# Shaping a minibinder for the chaperone Spy

The target is Spy, a periplasmic chaperone from Escherichia coli O157:H7. The site spans helices and loops where methionines lie among many positively charged side chains.

Target sequence: ADTTTAAPADAKPMMHHKGKFGPHQDMMFKDLNLTDAQKQQIREIMKGQRDQMKRPPLEERRAMHDIIASDTFDKAKAEAQIAKMEEQRKANMLAHMETQNKIYNILTPEQKKQFNANFEKRLTERPAAKGKMPATAE

Starting minibinder, 93 residues: QRLRDGGLSIEELGRRLYRIILSEIEKSEGSPLLENEEAVIKRIYRLIKRNGYNASEVKKIFYEVAEYFDNEEHLLAFELFLVAFWDYYEENQ

A model of the two together, with the target as the first chain:
Amino acid sequence: ADTTTAAPADAKPMMHHKGKFGPHQDMMFKDLNLTDAQKQQIREIMKGQRDQMKRPPLEERRAMHDIIASDTFDKAKAEAQIAKMEEQRKANMLAHMETQNKIYNILTPEQKKQFNANFEKRLTERPAAKGKMPATAE
Amino acid sequence: QRLRDGGLSIEELGRRLYRIILSEIEKSEGSPLLENEEAVIKRIYRLIKRNGYNASEVKKIFYEVAEYFDNEEHLLAFELFLVAFWDYYEENQ
């Protein structure tokens, strides 16, 4: 009979893997009864997503400025620069969607059913774009 | 209205955090990763600690913050920020 009192005396951080998610994830994961292993997998996937996100290079920032700081506005150059920025935004959103799909496929069939039900509930119960925040007193 | 670093309600702190995070998202010019992420994390952490909220209350504050965003790209940026924030928060308790 082995007891599971495996907490080492000098290790204070037994709570290092946390179940904390952001508000959107908490709502989508409501009532899924995720295991600790699933929670850890999801957290690692989300951290990996961060590594896939790209920043605009300094060169692109300078290119944008050069278009603005010109004697004559070059619309074709501006459109080309905007297209580069849009491709980067697209790539980041695709990586995000792939991440969400990967997370979804950690779930069991029963968990997927509840996840989809949570989505439908959020879709029909949340007013769209209603909580407008003015740029008010700070 | 008084804008102080201490004595803020969950709603007031949520609104303050939203303004900080939104400003940093806009400075990041289309990247979902905040350029000054470490500084923003530390600033927000100090505000939370100054107001004496525990982790459960901090989650409620972030629920409040989330209600202000109405743009999917901004919500992604917020989500990515929270991953890093919680790591920092737990390492600095």

Every structure and effect here is computed, not measured: a model predicts each complex and scores its interface. Each candidate carries mutations in the binder and is compared with the parent, the best design so far.

## Helix 4 and a position off the interface

What does E to Q at position 79, in helix 4, do? It is expected to help, and this candidate becomes the parent. E79 hydrogen-bonds to Spy's Q25, whereas Q79 bonds to Spy's D26. A neutral amide plausibly suits that acidic neighbor better, though the binder also shifts and its F69 gains a backbone hydrogen bond to Spy's R122.

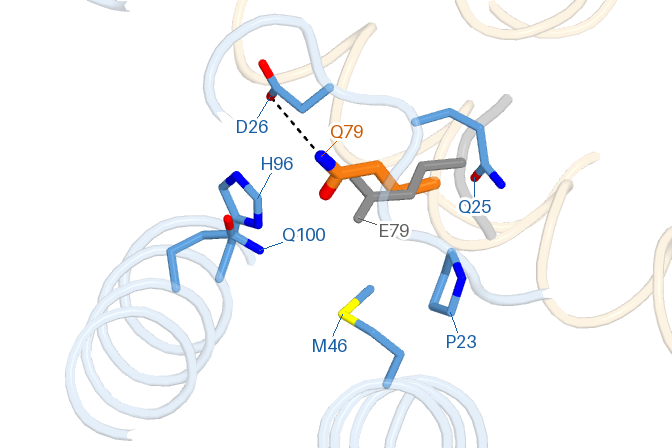
E to Q at position 79, with the old side chain gray, the new one orange, and Spy's residues, including Q25 and D26, blue. These views use one predicted model apiece and draw its polar contacts as dashes; the discussion ignores those that don't recur across predictions.

How does L to D at position 22, in helix 1, fare? The candidate is inferior by the score. Neither side chain touches Spy consistently, yet the binder moves and its E73 loses a salt bridge to Spy's R89. A charge in place of leucine may disturb the binder's own packing.

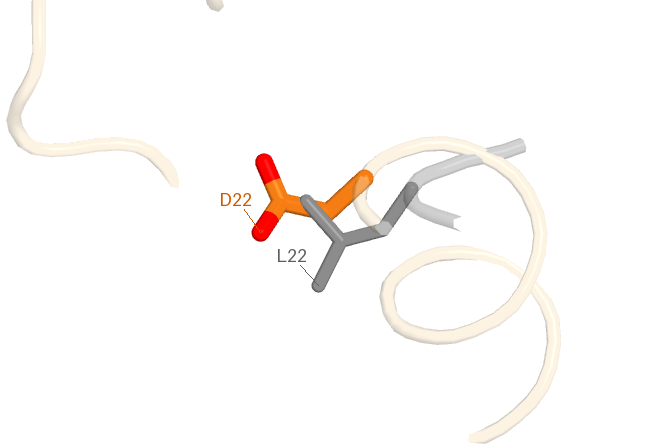
L to D at position 22, with no Spy residue near enough to draw.

What about E to F at position 72? This mutation is predicted to be deleterious. E72 rests against Spy's M93 and H96 and hydrogen-bonds to the histidine. Phenylalanine also reaches Spy's M97 but cannot make that bond, and the binder's F69 loses its link to Spy's R122. The added nonpolar contact apparently fails to compensate.

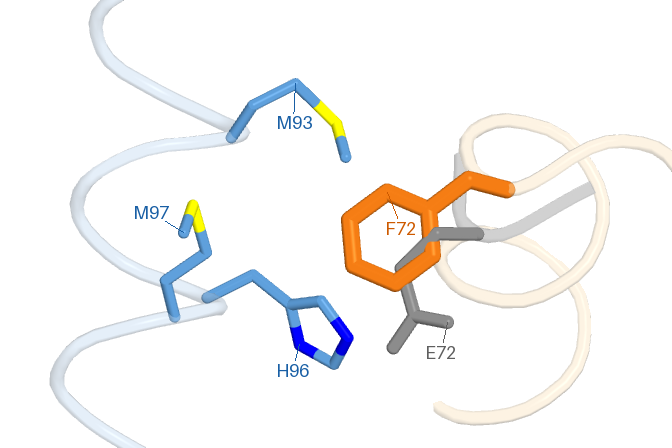
E to F at position 72, beside Spy's M93, H96 and M97.

Further along helix 4, what follows from L to Q at position 80? It is expected to hurt. Leucine lies against Spy's Q49 and R50. Glutamine keeps the backbone bond to R50 but trades Q49 for M53, while the binder's V83 leaves Spy's M46 and K47. A polar side chain may unsettle this closely packed stretch.

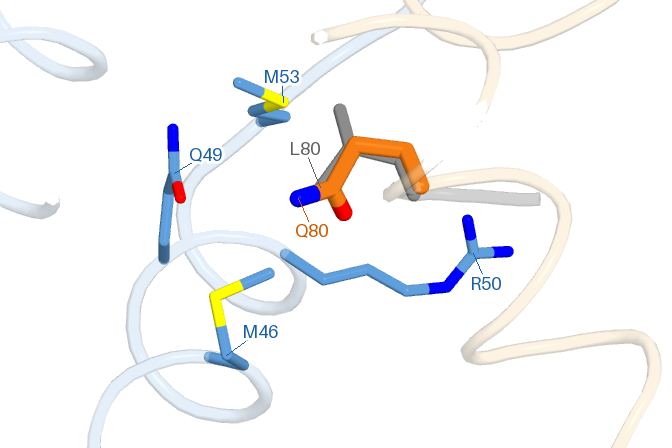
L to Q at position 80, near Spy's Q49, R50 and M53.

## The loop after helix 1, with helices 3 and 4

What happens with L to F at position 33, E to P at 72, L to E at 75 and L to M at 76? The candidate is expected to be a stronger binder, and all four mutations carry forward.

In the loop, F33 keeps leucine's contacts with Spy's R50, M53, K54 and R55. E75 forms a salt bridge with Spy's R122, which leucine only grazes. M76 extends from Spy's H96 to N92 and M93, a patch that P72 largely vacates. The charge pair and broader packing are plausible contributors, but neither is tested alone.

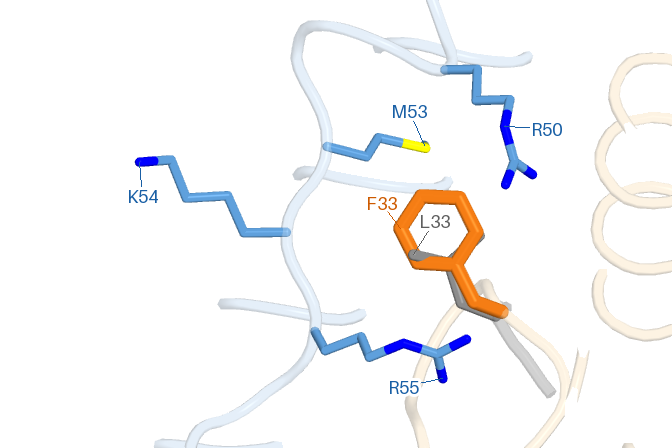
L to F at position 33, with Spy's R50, M53, K54 and R55.

And E to P at position 29, K to N at 59 and E to K at 67? This set is superior by the score and gives the next parent. In helix 3, K59 sits near Spy's like-charged K39, while N59 removes that possible repulsion and hydrogen-bonds to Spy's Q25. Position 67 touches Spy's M27 either way, and loop position 29 has no lasting contact. The credit belongs to the group.

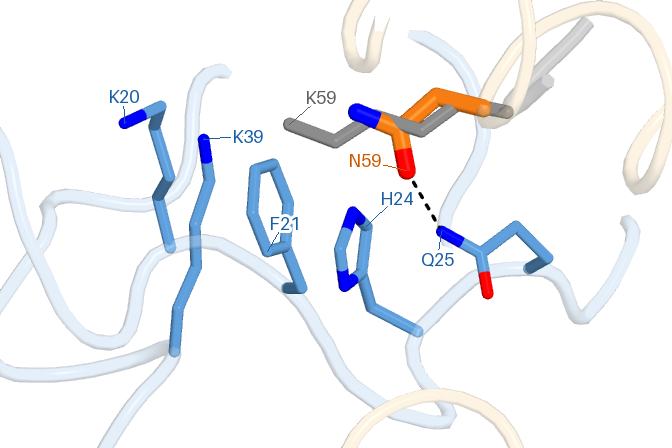
K to N at position 59, near Spy's F21, Q25 and K39.

## Acidic side chains facing Spy's arginines

Does E to D at position 73 matter? It is predicted to be neutral, so the parent stays. Glutamate pairs with Spy's R89 and leans on M93, but the shorter aspartate only brushes them. As the binder shifts, new helix 1 contacts with Spy's M133 and P134 may offset the loss.

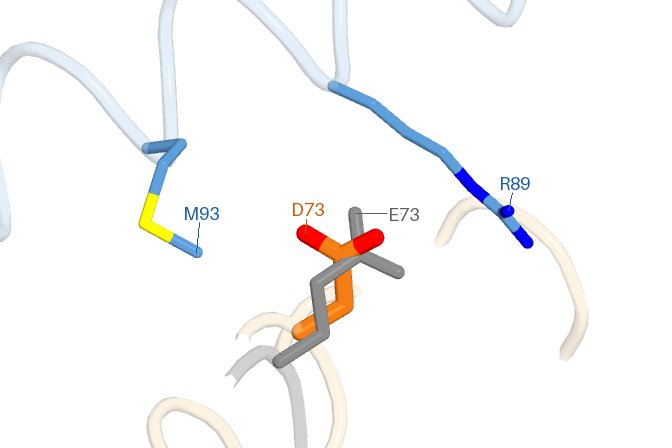
E to D at position 73, beside Spy's R89 and M93.

What comes of K to Y at position 27, L to Q at 34, A to F at 55 and E to W at 90? The candidate is expected to be a much weaker binder. W90 gives up a salt bridge with Spy's R43 for hydrogen bonds to the backbone of Spy's G19, K20 and F21. Position 55 moves from Spy's F21 to P23, while positions 27 and 34 keep their contacts. The lost charge pair and added bulk near this Spy loop are both suspects.

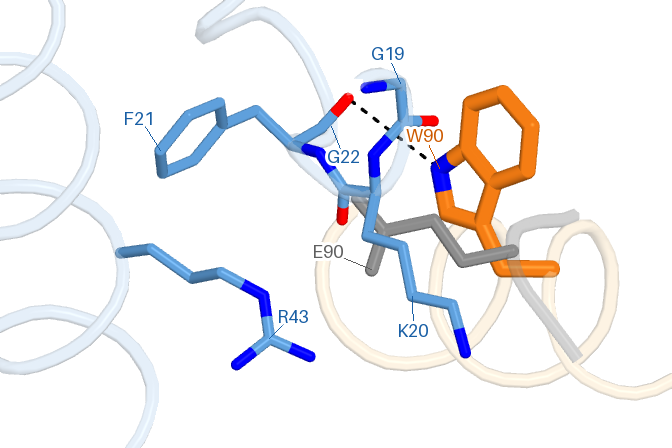
E to W at position 90, with Spy's G19, K20, F21 and R43.

Back in the binder's loop, what does E to D at position 35 change? By the score, essentially nothing, and it is not kept. Both acids form a salt bridge with Spy's R61, suggesting that either length can supply the charge.

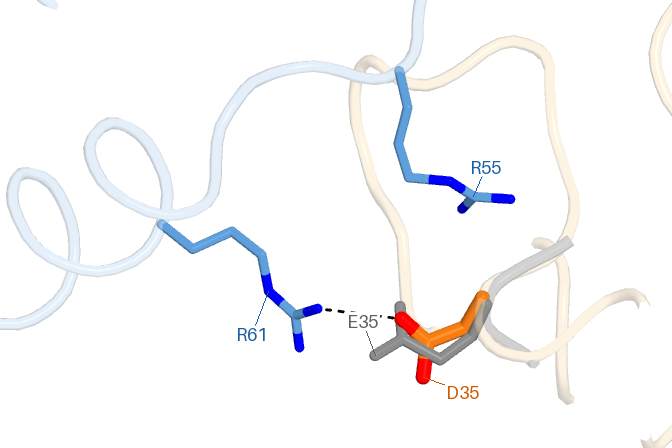
E to D at position 35, near Spy's R55 and R61.

## Side chains along Spy's loops

How do F to I at position 33, E to Q at 73 and L to I at 80 perform together? They are predicted to be deleterious. I33 retains Spy's M53 and R55 but loses R50 and K54. Q73 replaces the salt bridge to Spy's R89 with a bond to its backbone, and I80 lacks leucine's backbone bond to Spy's R50. Any of these losses could matter.

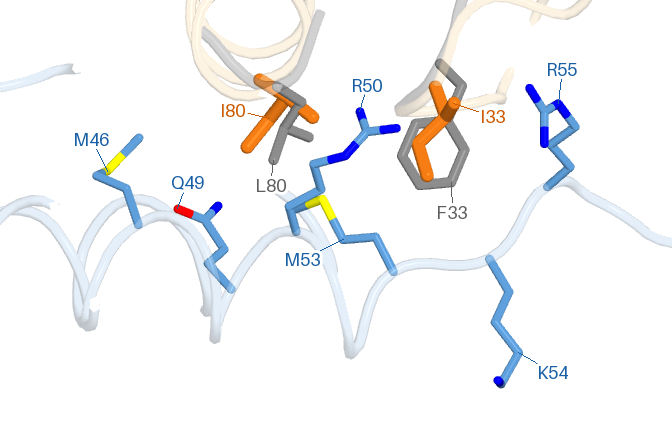
L to I at position 80 and F to I at 33, around Spy's R50, M53 and R55.

What of F to Q at position 33, A to E at 66, E to W at 75 and W to L at 86? This candidate is far inferior by the score. Q33 holds only Spy's R55. W75 abandons the salt bridge with Spy's R122 to lie on H96, and E66 takes over that bridge but sits near Spy's acidic D26. L86 touches Spy's P23 and H24, losing tryptophan's packing on F21 and hydrogen bond to Q25. Lost aromatic contacts and charge repulsion may add up.

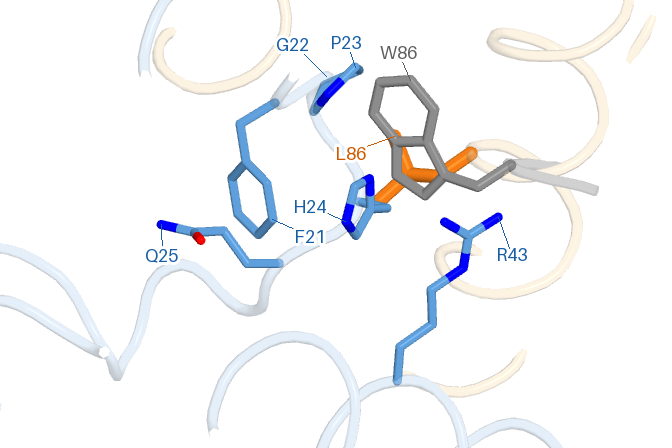
W to L at position 86, along Spy's F21 through Q25.

## Helix 3 and its neighbors

Where do L to F at position 34, N to K at 59, K to E at 67 and E to D at 73 lead? Together they are expected to hurt. F34 preserves the backbone bond to Spy's R55, and D73 here manages a salt bridge with Spy's R89. E67 leaves Spy's M27 and pairs with K130. K59, however, loses the hydrogen bond to Spy's Q25 and again approaches K39. This fits a preference for asparagine at 59 without proving it.

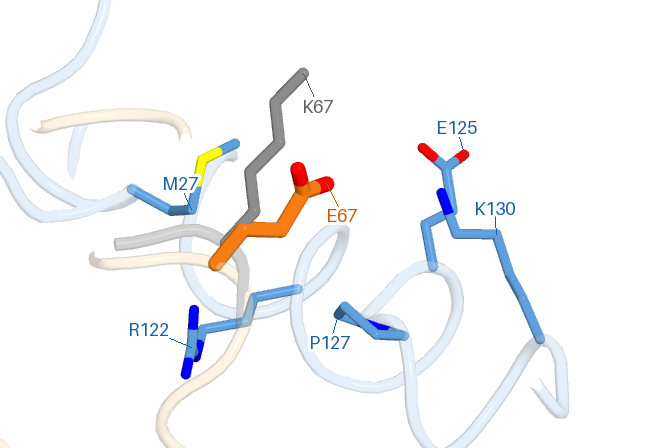
K to E at position 67, near Spy's M27, P127 and K130.

What is the effect of Y to F at position 18, M to S at 76 and Q to M at 79? The set is predicted to be neutral and is left behind. F18 loses touch with Spy's P134, and S76 gives up Spy's N92 and M93 but hydrogen-bonds to H96. Q79 makes only glancing contacts in this parent, whereas M79 settles against Spy's D26, M46 and Q100. Gains and losses may cancel.

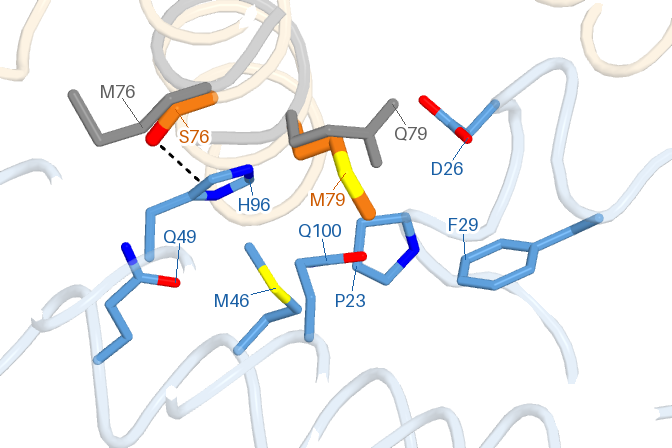
Q to M at position 79 and M to S at 76, with Spy's D26, M46, H96 and Q100.

How does the binder respond to L to W at position 34, A to Y at 66 and L to Q at 82? The combination is predicted to be strongly deleterious. Y66 hydrogen-bonds to Spy's R122, as alanine's backbone does, and Q82 adds a bond to the backbone of Spy's P23. But W34 loses the backbone bond to Spy's R55, and neighboring F33 comes away from Spy's R50, M53 and K54. Dislodging this loop probably costs more than the new contacts repay.

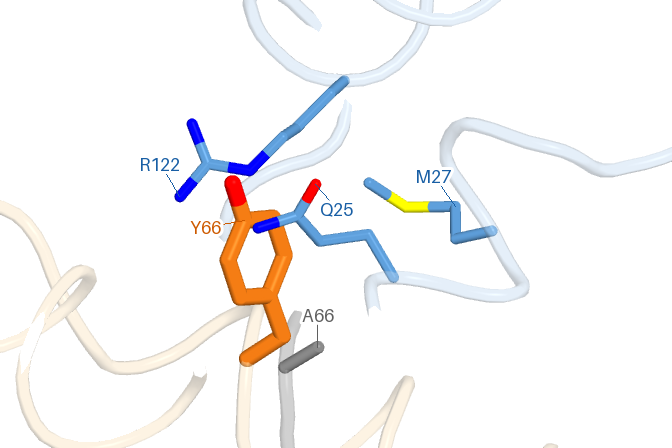
A to Y at position 66, beside Spy's Q25, M27 and R122.

## The whole interface

The best design carries P29, F33, N59, K67, P72, E75, M76 and Q79, and is expected to be a much stronger binder than the start.

Its sequence: QRLRDGGLSIEELGRRLYRIILSEIEKSPGSPFLENEEAVIKRIYRLIKRNGYNASEVNKIFYEVAKYFDNPEHEMAFQLFLVAFWDYYEENQ

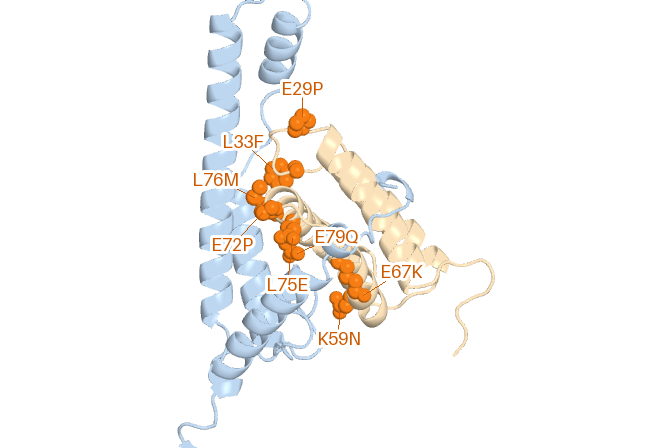
The final complex, with Spy pale blue, the binder pale orange, and side chains that differ from the start as orange spheres.

The predictions favor acids facing Spy's positive charges: binder positions 35, 37, 75, 87 and 90 pair with Spy's R61, R50, R122, K47 and R43, respectively. Position 73 adds a bridge to Spy's R89, although aspartate is tolerated there, as at 35.

They also favor a nonpolar face on helix 4, with leucine at 80 against Spy's Q49 and R50, accompanied by the binder's V83 and W86. In the loop, they favor phenylalanine at 33 and an intact backbone bond from 34 to Spy's R55. Near Spy's Q25 and D26, uncharged residues fare best: asparagine at 59, alanine at 66 and glutamine at 79. Support for 33, 34, 59, 66 and 86 comes only from grouped mutations, and 37, 83 and 87 are never varied.

The predictions disfavor aspartate at 22, phenylalanine at 72 and glutamine at 80. More tentatively, they argue against bringing like charges together, and against bulky additions that gain local contacts while displacing the loop or breaking a salt bridge.